The target is large ribosomal subunit protein uL11.

Target sequence: MAKKIDGYIKLQVPAGKANPSPPIGPALGQRGVNIMAFCKEFNAATQKLEVGLPIPVVITVYNDKSFTFIMKTPPASILLKKAAGIQKGSSVPNKTKVGKLTRAQLEEIATTKEPDLTGADLDARVRTIAGSARSMGLEVEL

Starting minibinder sequence: GFEGLSPEEREEALREQDRREIEELKEALEEQLEVLRRYRREQIRKGNDTPRLMRMLRDQIRETKEQIAALQ

In silico complex, binder last:
Amino acid sequence: MAKKIDGYIKLQVPAGKANPSPPIGPALGQRGVNIMAFCKEFNAATQKLEVGLPIPVVITVYNDKSFTFIMKTPPASILLKKAAGIQKGSSVPNKTKVGKLTRAQLEEIATTKEPDLTGADLDARVRTIAGSARSMGLEVEL
Amino acid sequence: GFEGLSPEEREEALREQDRREIEELKEALEEQLEVLRRYRREQIRKGNDTPRLMRMLRDQIRETKEQIAALQ
């Protein structure tokens, strides 16, 4: 690679909702990165995900003002909280303890985290995710 | 990855990955917060500080702070 890295931009971007408004526009614009190109590529890459799911993104900026980016999967704990119904905004500390997850919800989360759980069948991956849910105080139905 | 790990080892690996990912998210949100604050200062300096823009930036800053707190 002949390009030299100029720096990195770290953002949390909601799936399917990247747009040029702050913080995305100013963060990329001050580095000379094409803001619309990022938004279009990110939204296309996240079109199969739940709209608004927070996606951690690391954008690599090069000296010629081109960029690449990687998307990381959301933390398992966040996916579990969202599935258990902590979707109402700011934290309500006690709701996580009354949350309940079905096998189908755990399977969906296991599929989302599949790159990190390779080498195990779906049932094993679900049991690993269920263990995390229980450690957070969530009830699980397997 | 997780290949070759016992069930107990897989759970611990996932917990460690989750802790690391949460910290990375906090870092990203803190960076976003600084971008928002810097942008607000710049718009005030340039005379572009309409009441609507200032309210929108204030709300985004508050929401970002709430997101950071929720990761505690």
């Amino acid at each position: 690679m002949a390009k030299k890295i100029d720096g990195y931009i770290k953002l949390q971007v909601p799936a399917g909702k990247a747009n040029p408004s702050p913080p995305i526009g100013p963060a990329l614009g001050q580095r000379g990165v094409n803001i619309m190109a990022f938004c279009k590529e990110f939204n296309a890459a996240t079109q199969k995900l739940e709209v608004g799911l927070p996606i951690p993104v690391v954008i690599t900026v090069y000296n010629d003002k081109s960029f690449t980016f990687i998307m990381k999967t959301p933390p398992a704990s966040i996916l579990l909280k969202k599935a258990a119904g902590i979707q109402k905004g700011s934290s309500v500390p006690n709701k996580t303890k009354v949350g309940k997850l079905t096998r189908a919800q755990l399977e969906e989360i296991a599929t989302t985290k599949e790159p990190d759980l390779t080498g195990a069948d779906l049932d094993a991956r679900v049991r690993t995710i269920a263990g995390s849910a229980r450690s957070m105080g969530l009830e699980v139905e397997l | 990855g997780f290949e070759g790990l016992s069930p107990e080892e897989r759970e611990e690996a996932l917990r460690e990955q989750d802790r690391r990912e949460i910290e990375e998210l906090k870092e990203a949100l803190e960076e976003q917060l600084e971008v928002l604050r810097r942008y607000r200062r710049e718009q005030i300096r340039k005379g572009n500080d309409t009441p609507r823009l200032m309210r929108m930036l204030r709300d985004q800053i508050r929401e970002t702070k709430e997101q950071i707190a929720a990761l505690q």

All the structures and binding outcomes described here come from computation, and none has been measured.

## Step 1: Positions 17, 38 and 70

Three binder mutations come together: glutamine 17 to asparagine, arginine 38 to glutamate and alanine 70 to glycine. Gln17 lies against target Asp116 and hydrogen-bonds to it, while Arg38 and Ala70 only graze target Gln30 and Lys81, respectively.

The modelled interface is about as good as before, and the starting design remains the incumbent. The shorter Asn17 leaves Asp116 and brushes target Lys113, Glu38 still grazes Gln30, and the Gly70 backbone hydrogen-bonds to Lys81. Binder Glu31 also lets go of target Lys10. These changes may be minor, or may cancel.

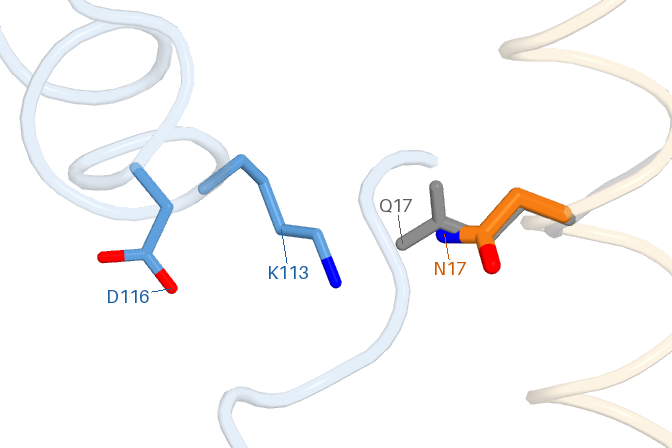
Glutamine 17 to asparagine, with the old side chain in gray, the new one in orange, and target Lys113 and Asp116 in blue. Here and below, any dashes link polar atoms that lie close in one sampled model; the description keeps to bonds found in a majority of the models.

## Step 2: Position 17

The mutation is glutamine 17 to methionine, again replacing the binder's hydrogen-bonding partner for target Asp116.

Predicted binding is essentially unchanged, and the incumbent stays. Met17 rests against Asp116 without a hydrogen bond, which suggests that the bond contributes little.

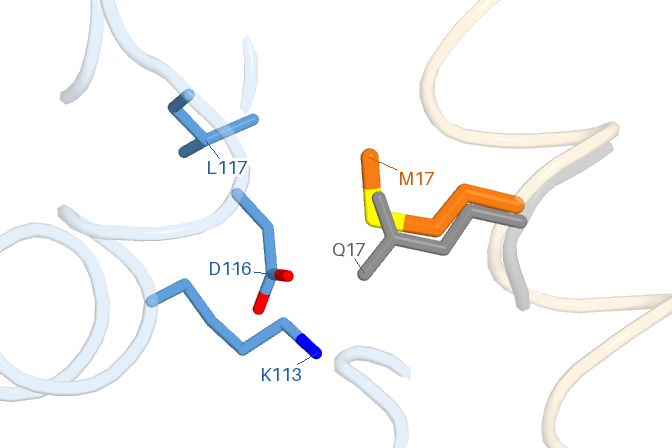
Glutamine 17 to methionine, beside target Lys113, Asp116 and Leu117.

## Step 3: Position 10

This step takes arginine 10 to serine. The binder's arginine only skims target Gly119, Ala120, Ala124 and Thr128.

The variant ties with the incumbent in silico and is not kept. Ser10 just reaches Thr128, and binder Gln17 parts from target Asp116, another sign that this pairing is dispensable.

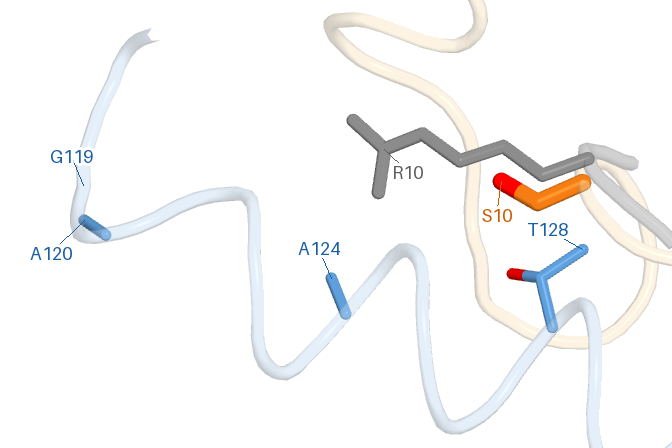
Arginine 10 to serine, with target Gly119, Ala120, Ala124 and Thr128.

## Step 4: Position 28

Midway along the binder's first helix, the mutation is alanine 28 to isoleucine. The alanine sits against target Lys10 and Leu11, on a strand.

The modelled interface improves, and this design becomes the incumbent. Ile28 keeps those neighbors and reaches target Pro56, probably filling hydrophobic space that a methyl group leaves open. Elsewhere, binder Glu31 trades its hydrogen bond to the Lys10 backbone for a salt bridge, and binder Gln67 hydrogen-bonds to target Gln12, though binder Glu11 and Leu25 lose some packing.

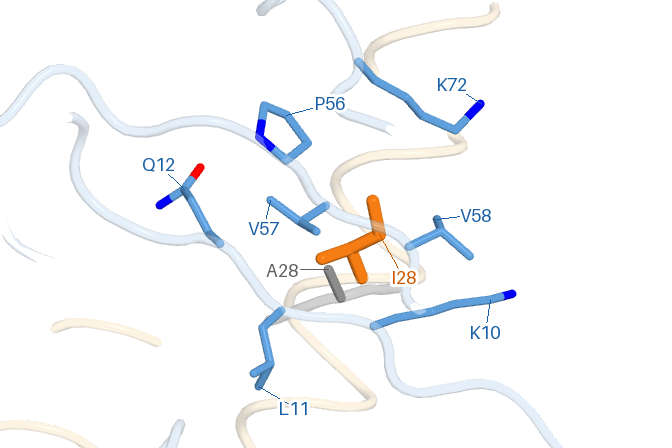
Alanine 28 to isoleucine, among target residues including Lys10, Leu11 and Pro56.

## Step 5: Positions 2, 28 and 67

This step combines phenylalanine 2 to methionine, isoleucine 28 to tyrosine and glutamine 67 to valine. In the incumbent, Phe2 touches target Leu117, Ile28 covers target Lys10, Leu11 and Pro56, and Gln67 hydrogen-bonds to target Gln12.

By the model, the variant is far less likely to bind, and it is discarded. Tyr28 adds target Val57 and Val58 and a hydrogen bond to target Lys72, but Met2 and Val67 find no stable partners, and binder Glu31 loses its salt bridge. The ring may be too bulky here, although its effect cannot be separated from the other mutations.

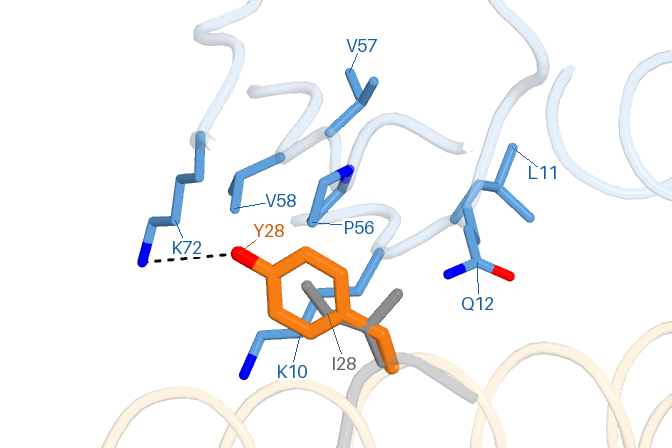
Isoleucine 28 to tyrosine, with target Lys10, Leu11, Pro56, Val57, Val58 and Lys72.

## Step 6: Positions 21, 24 and 71

The binder mutations are glutamate 21 to asparagine, glutamate 24 to threonine and leucine 71 to lysine. Glu21 lies on target Pro75 and forms a salt bridge with target Lys113, Glu24 pairs with target Lys72, and Leu71 touches target Ile78.

The combination is predicted to diminish binding sharply, so the incumbent stands. The model cannot place this binder reliably, leaving no new contacts to read. Removing acids that face lysines while putting a charge against isoleucine is a plausible cause, but no single mutation can be blamed.

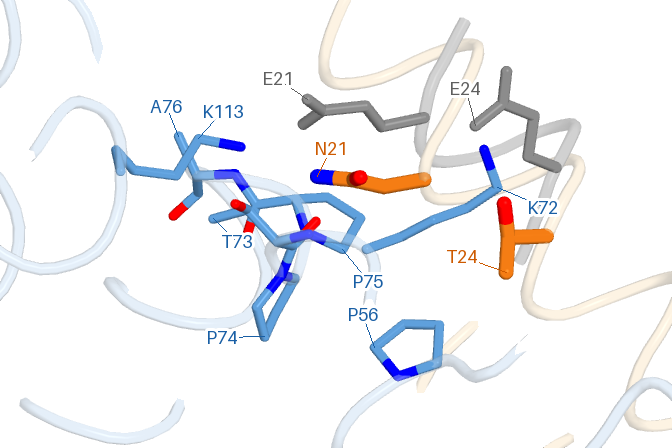
Glutamate 21 to asparagine and glutamate 24 to threonine, laid onto the earlier design's pose near target Lys72, Pro75 and Lys113.

## Step 7: Positions 7, 14 and 18

Here the binder takes proline 7 to glutamate, leucine 14 to methionine and aspartate 18 to glutamate. Pro7 has no consistent partner, and Leu14 meets target Thr128 and Ile129. Asp18 hydrogen-bonds to the backbone of target Ala76 and Ser77 and to the serine's side chain.

The variant outperforms the incumbent in silico, and all three mutations carry forward. Glu18 preserves the hydrogen bonds and adds packing against target Pro75 and Ala76. Met14 keeps Thr128, while Glu7 remains free. The longer acid may fit this site more snugly, though the gain belongs to the set.

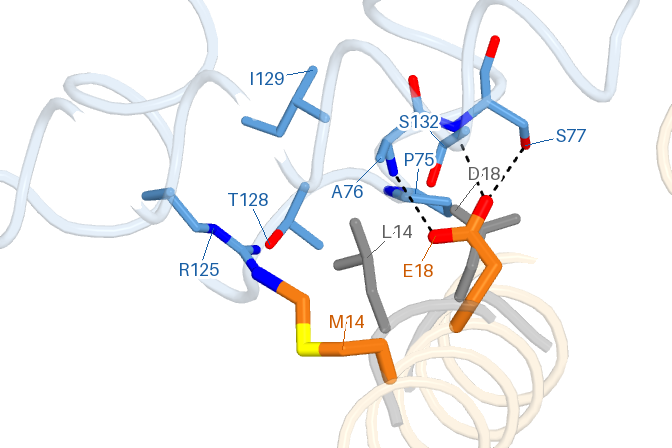
Aspartate 18 to glutamate and leucine 14 to methionine, with target Pro75, Ala76, Ser77, Thr128 and Ile129.

## Step 8: Position 10

The mutation is arginine 10 to lysine, at a position with no persistent target contact in the incumbent.

Predicted binding holds level, and arginine stays. The lysine finds no partner either, as one might expect of a swap that preserves the charge.

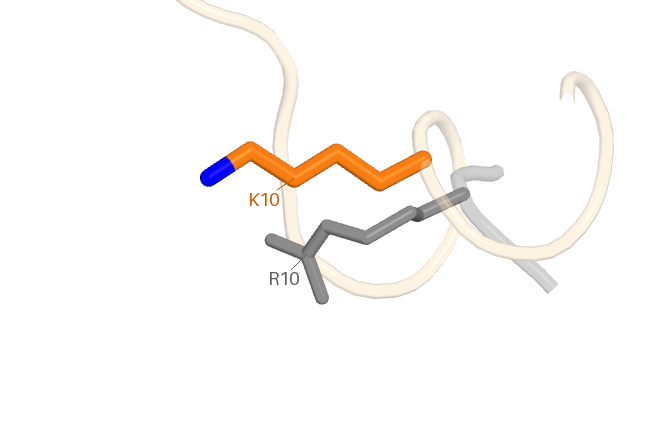
Arginine 10 to lysine, with no target residue near enough to draw.

## Step 9: Positions 18, 21 and 36

This step joins glutamate 18 to tryptophan, glutamate 21 to tyrosine and leucine 36 to asparagine. Binder Glu18 holds the target's Pro75 to Ser77 stretch, Glu21 touches target Thr73 and Pro75 and pairs with Lys113, and Leu36 meets target Pro23.

The modelled interface deteriorates badly, and the variant is dropped. The binder shifts, with Trp18 against target Pro75 and Ile78, Tyr21 along target Thr73 to Pro75, and Asn36 still on Pro23. The hydrogen bonds from position 18 and the Lys113 salt bridge are gone. Aromatic packing probably cannot replace these polar anchors, though no mutation is tested alone.

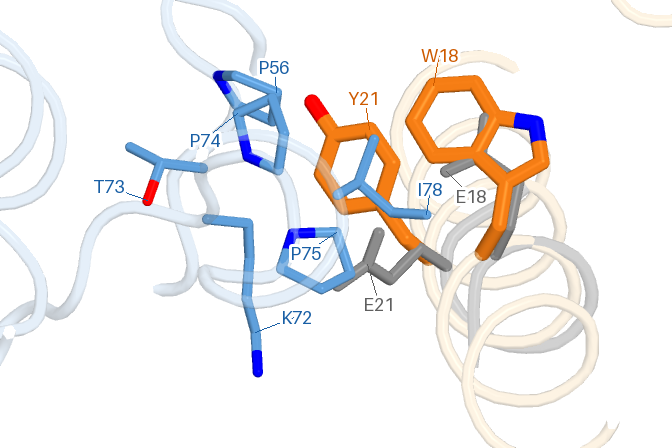
Glutamate 21 to tyrosine and glutamate 18 to tryptophan, with the old binder laid onto the new pose near target Thr73, Pro74, Pro75 and Ile78.

## Step 10: Position 25

Next is leucine 25 to phenylalanine. The binder's leucine sits against target Pro56 and Pro75.

This design is less likely to bind, by the model, and is set aside. Phe25 keeps both prolines and adds target Gln12 and Ile78, while binder Glu18 loses its hydrogen bond to the target's Ser77 side chain. The ring may crowd the center of the interface despite touching more of it.

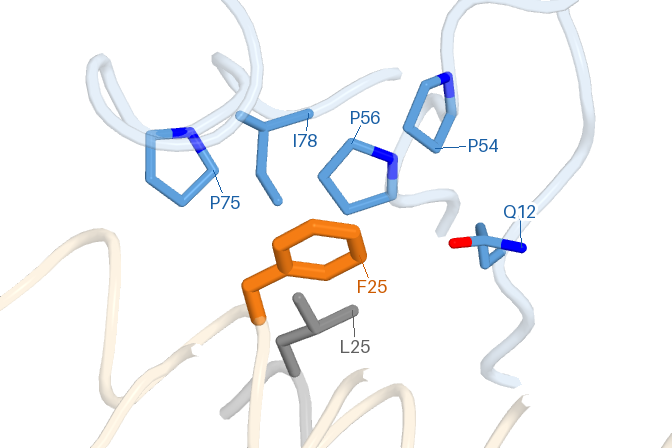
Leucine 25 to phenylalanine, with target Gln12, Pro56, Pro75 and Ile78.

## Step 11: Position 22

The mutation is isoleucine 22 to tryptophan, where the binder rests on target Pro75.

The variant underperforms in silico, so isoleucine remains. Trp22 retains Pro75 and both touches and hydrogen-bonds to target Ser77. These contacts do not explain the decline, though so large a ring may be hard to accommodate.

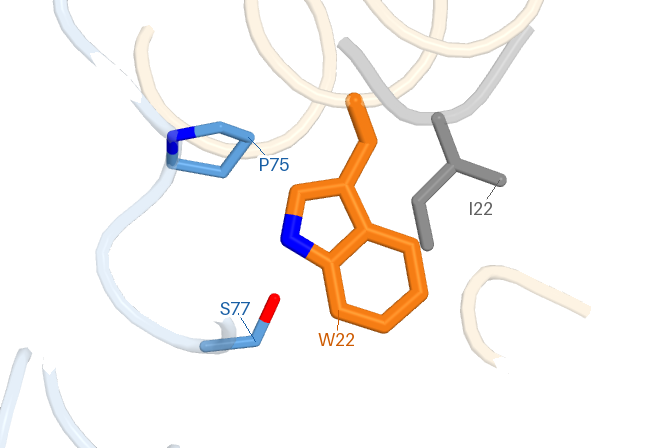
Isoleucine 22 to tryptophan, beside target Pro75 and Ser77.

## Step 12: Position 35

Farther along the binder's first helix comes valine 35 to phenylalanine. The valine touches target Ala27.

The model finds binding about equally likely, and the incumbent is retained. Phe35 spreads over target Pro23, Pro26 and Ala27, but binder Gln32 loses Pro23, and binder Tyr39 and Leu57 lose target Pro22. The gains and losses appear to balance.

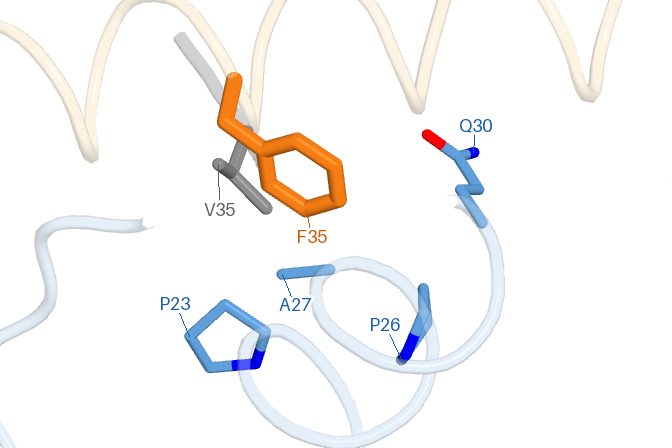
Valine 35 to phenylalanine, with target Pro23, Pro26, Ala27 and Gln30.

## Step 13: Position 28

This step changes isoleucine 28 to methionine. In the current incumbent, Ile28 contacts target Lys10, Leu11, Pro56 and also Val58.

The mutation is predicted to diminish binding and is not adopted. Met28 misses Val58, binder Glu24 and Leu25 lose packing against target Lys72 and Pro56, and binder Glu27 loses its salt bridge to target Lys10. New contacts farther away apparently do not compensate. The branched isoleucine probably seats this part of the helix better than a flexible chain does.

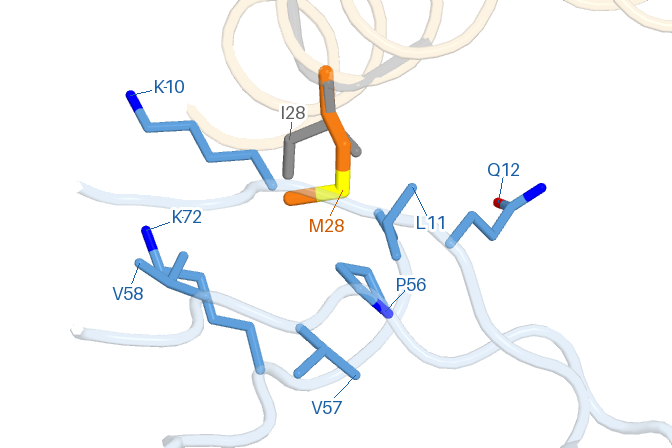
Isoleucine 28 to methionine, with target Lys10, Leu11, Pro56, Val58 and Lys72.

## Step 14: Positions 2, 25 and 35

The binder mutations are phenylalanine 2 to tyrosine, leucine 25 to threonine and valine 35 to phenylalanine. Phe2 by now has no stable contact, Leu25 lies on target Pro56 and Pro75, and Val35 touches target Ala27.

Together they are predicted to boost binding, and the variant becomes the incumbent. Tyr2 rests on target Asp121 and hydrogen-bonds to target Arg125, Thr25 keeps both prolines, and Phe35 covers target Pro23, Pro26, Ala27 and Gln30. Salt bridges appear from binder Glu7 and Glu11 to target Arg127, and from binder Arg10 to Asp121.

Since Phe35 alone is neutral, the gain probably involves Tyr2, Thr25 or their interplay with it. Binder Glu18 again loses its bond to the target's Ser77 side chain, so that loss alone is unlikely to explain step 10.

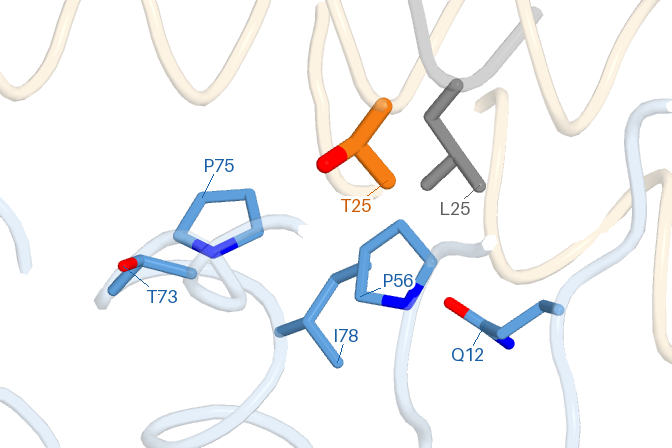
Leucine 25 to threonine, among target Gln12, Pro56, Thr73, Pro75 and Ile78.

## Step 15: Position 10

Arginine 10 to lysine returns in a new setting, as binder Arg10 now pairs with target Asp121 and lies against target Ala124.

The modelled interface is no better or worse, and the incumbent stays. The lysine keeps the salt bridge but not Ala124, and binder Met14 loses contact with Asp121. Either positive side chain seems to serve.

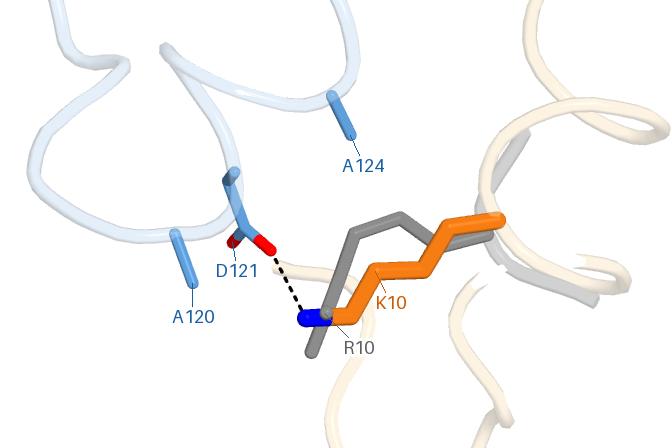
Arginine 10 to lysine, near target Ala120, Asp121 and Ala124.

## Step 16: Positions 10, 40 and 60

This step combines arginine 10 to lysine, arginine 40 to alanine and glutamine 60 to methionine. Binder Arg10 engages target Asp121 and Ala124, Arg40 has no regular partner, and Gln60 hydrogen-bonds to the backbone of target Pro22.

The variant matches the incumbent in silico and does not replace it. The lysine keeps the arginine's contacts, Ala40 stays clear of the target, and binder Met14 again loses Asp121. Met60 settles against target Pro22 and Pro23, perhaps a fair exchange for the hydrogen bond.

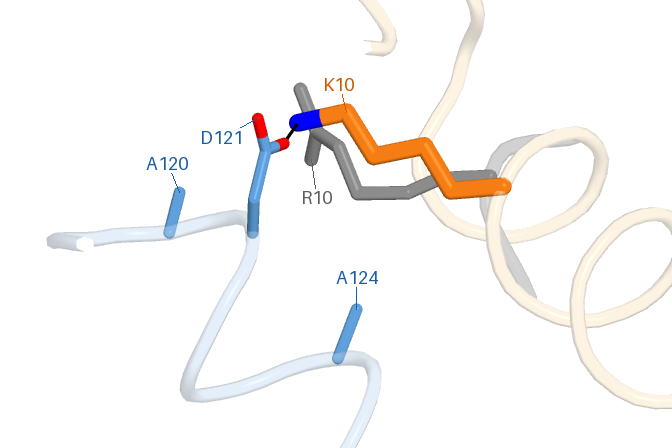
Arginine 10 to lysine, shown with target Ala120, Asp121 and Ala124.

## What the target wants from a binder

The best design overall comes from step 14 and is far more likely to bind than the starting design, by the model. It carries Tyr2, Glu7, Met14, Glu18, Thr25, Ile28 and Phe35, and its interface is predicted with confidence.

Final sequence: GYEGLSEEEREEAMREQERREIEETKEILEEQLEFLRRYRREQIRKGNDTPRLMRMLRDQIRETKEQIAALQ

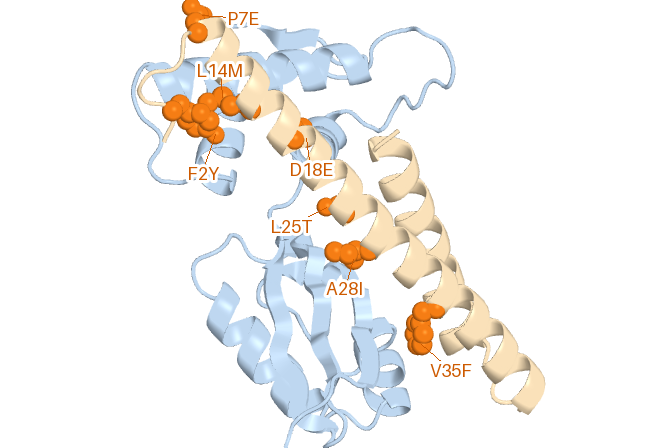
The final complex, with the target in pale blue, the binder in pale orange, and side chains that differ from the start as orange spheres.

The predictions favor a long first helix with compact side chains at the center of its binding face. The clearest preference is at binder position 28, where isoleucine against target Lys10, Leu11, Pro56 and Val58 does better than alanine or methionine. Binder Ile22 and leucine or threonine at 25 suit the surface around target Pro75, whereas tryptophan at 22 and phenylalanine at 25 each lower predicted binding despite adding contacts.

Around this center, the model favors acids. Binder Glu18 meets the target's Ala76 backbone and joins Glu21 at target Lys113, Glu24 pairs with target Lys72, and Glu27 and Glu31 pair with target Lys10. Variants that remove acids from 18 and 21, or from 21 and 24, fare much worse, although both carry another mutation. In one, that is a lysine replacing binder Leu71 against target Ile78, so a hydrophobic residue is the safer choice there.

Aromatic rings are accommodated toward the ends of the interface, with binder Tyr2 at target Asp121 and Arg125, and binder Phe35 over target Pro23, Pro26 and Ala27, though their benefit appears only in combination. Binder positions 10 and 17 tolerate the substitutions tried. Overall, the predictions favor keeping the acidic anchors, fitting position 28 with a branched hydrophobic side chain, and avoiding large rings in the middle of the binding face.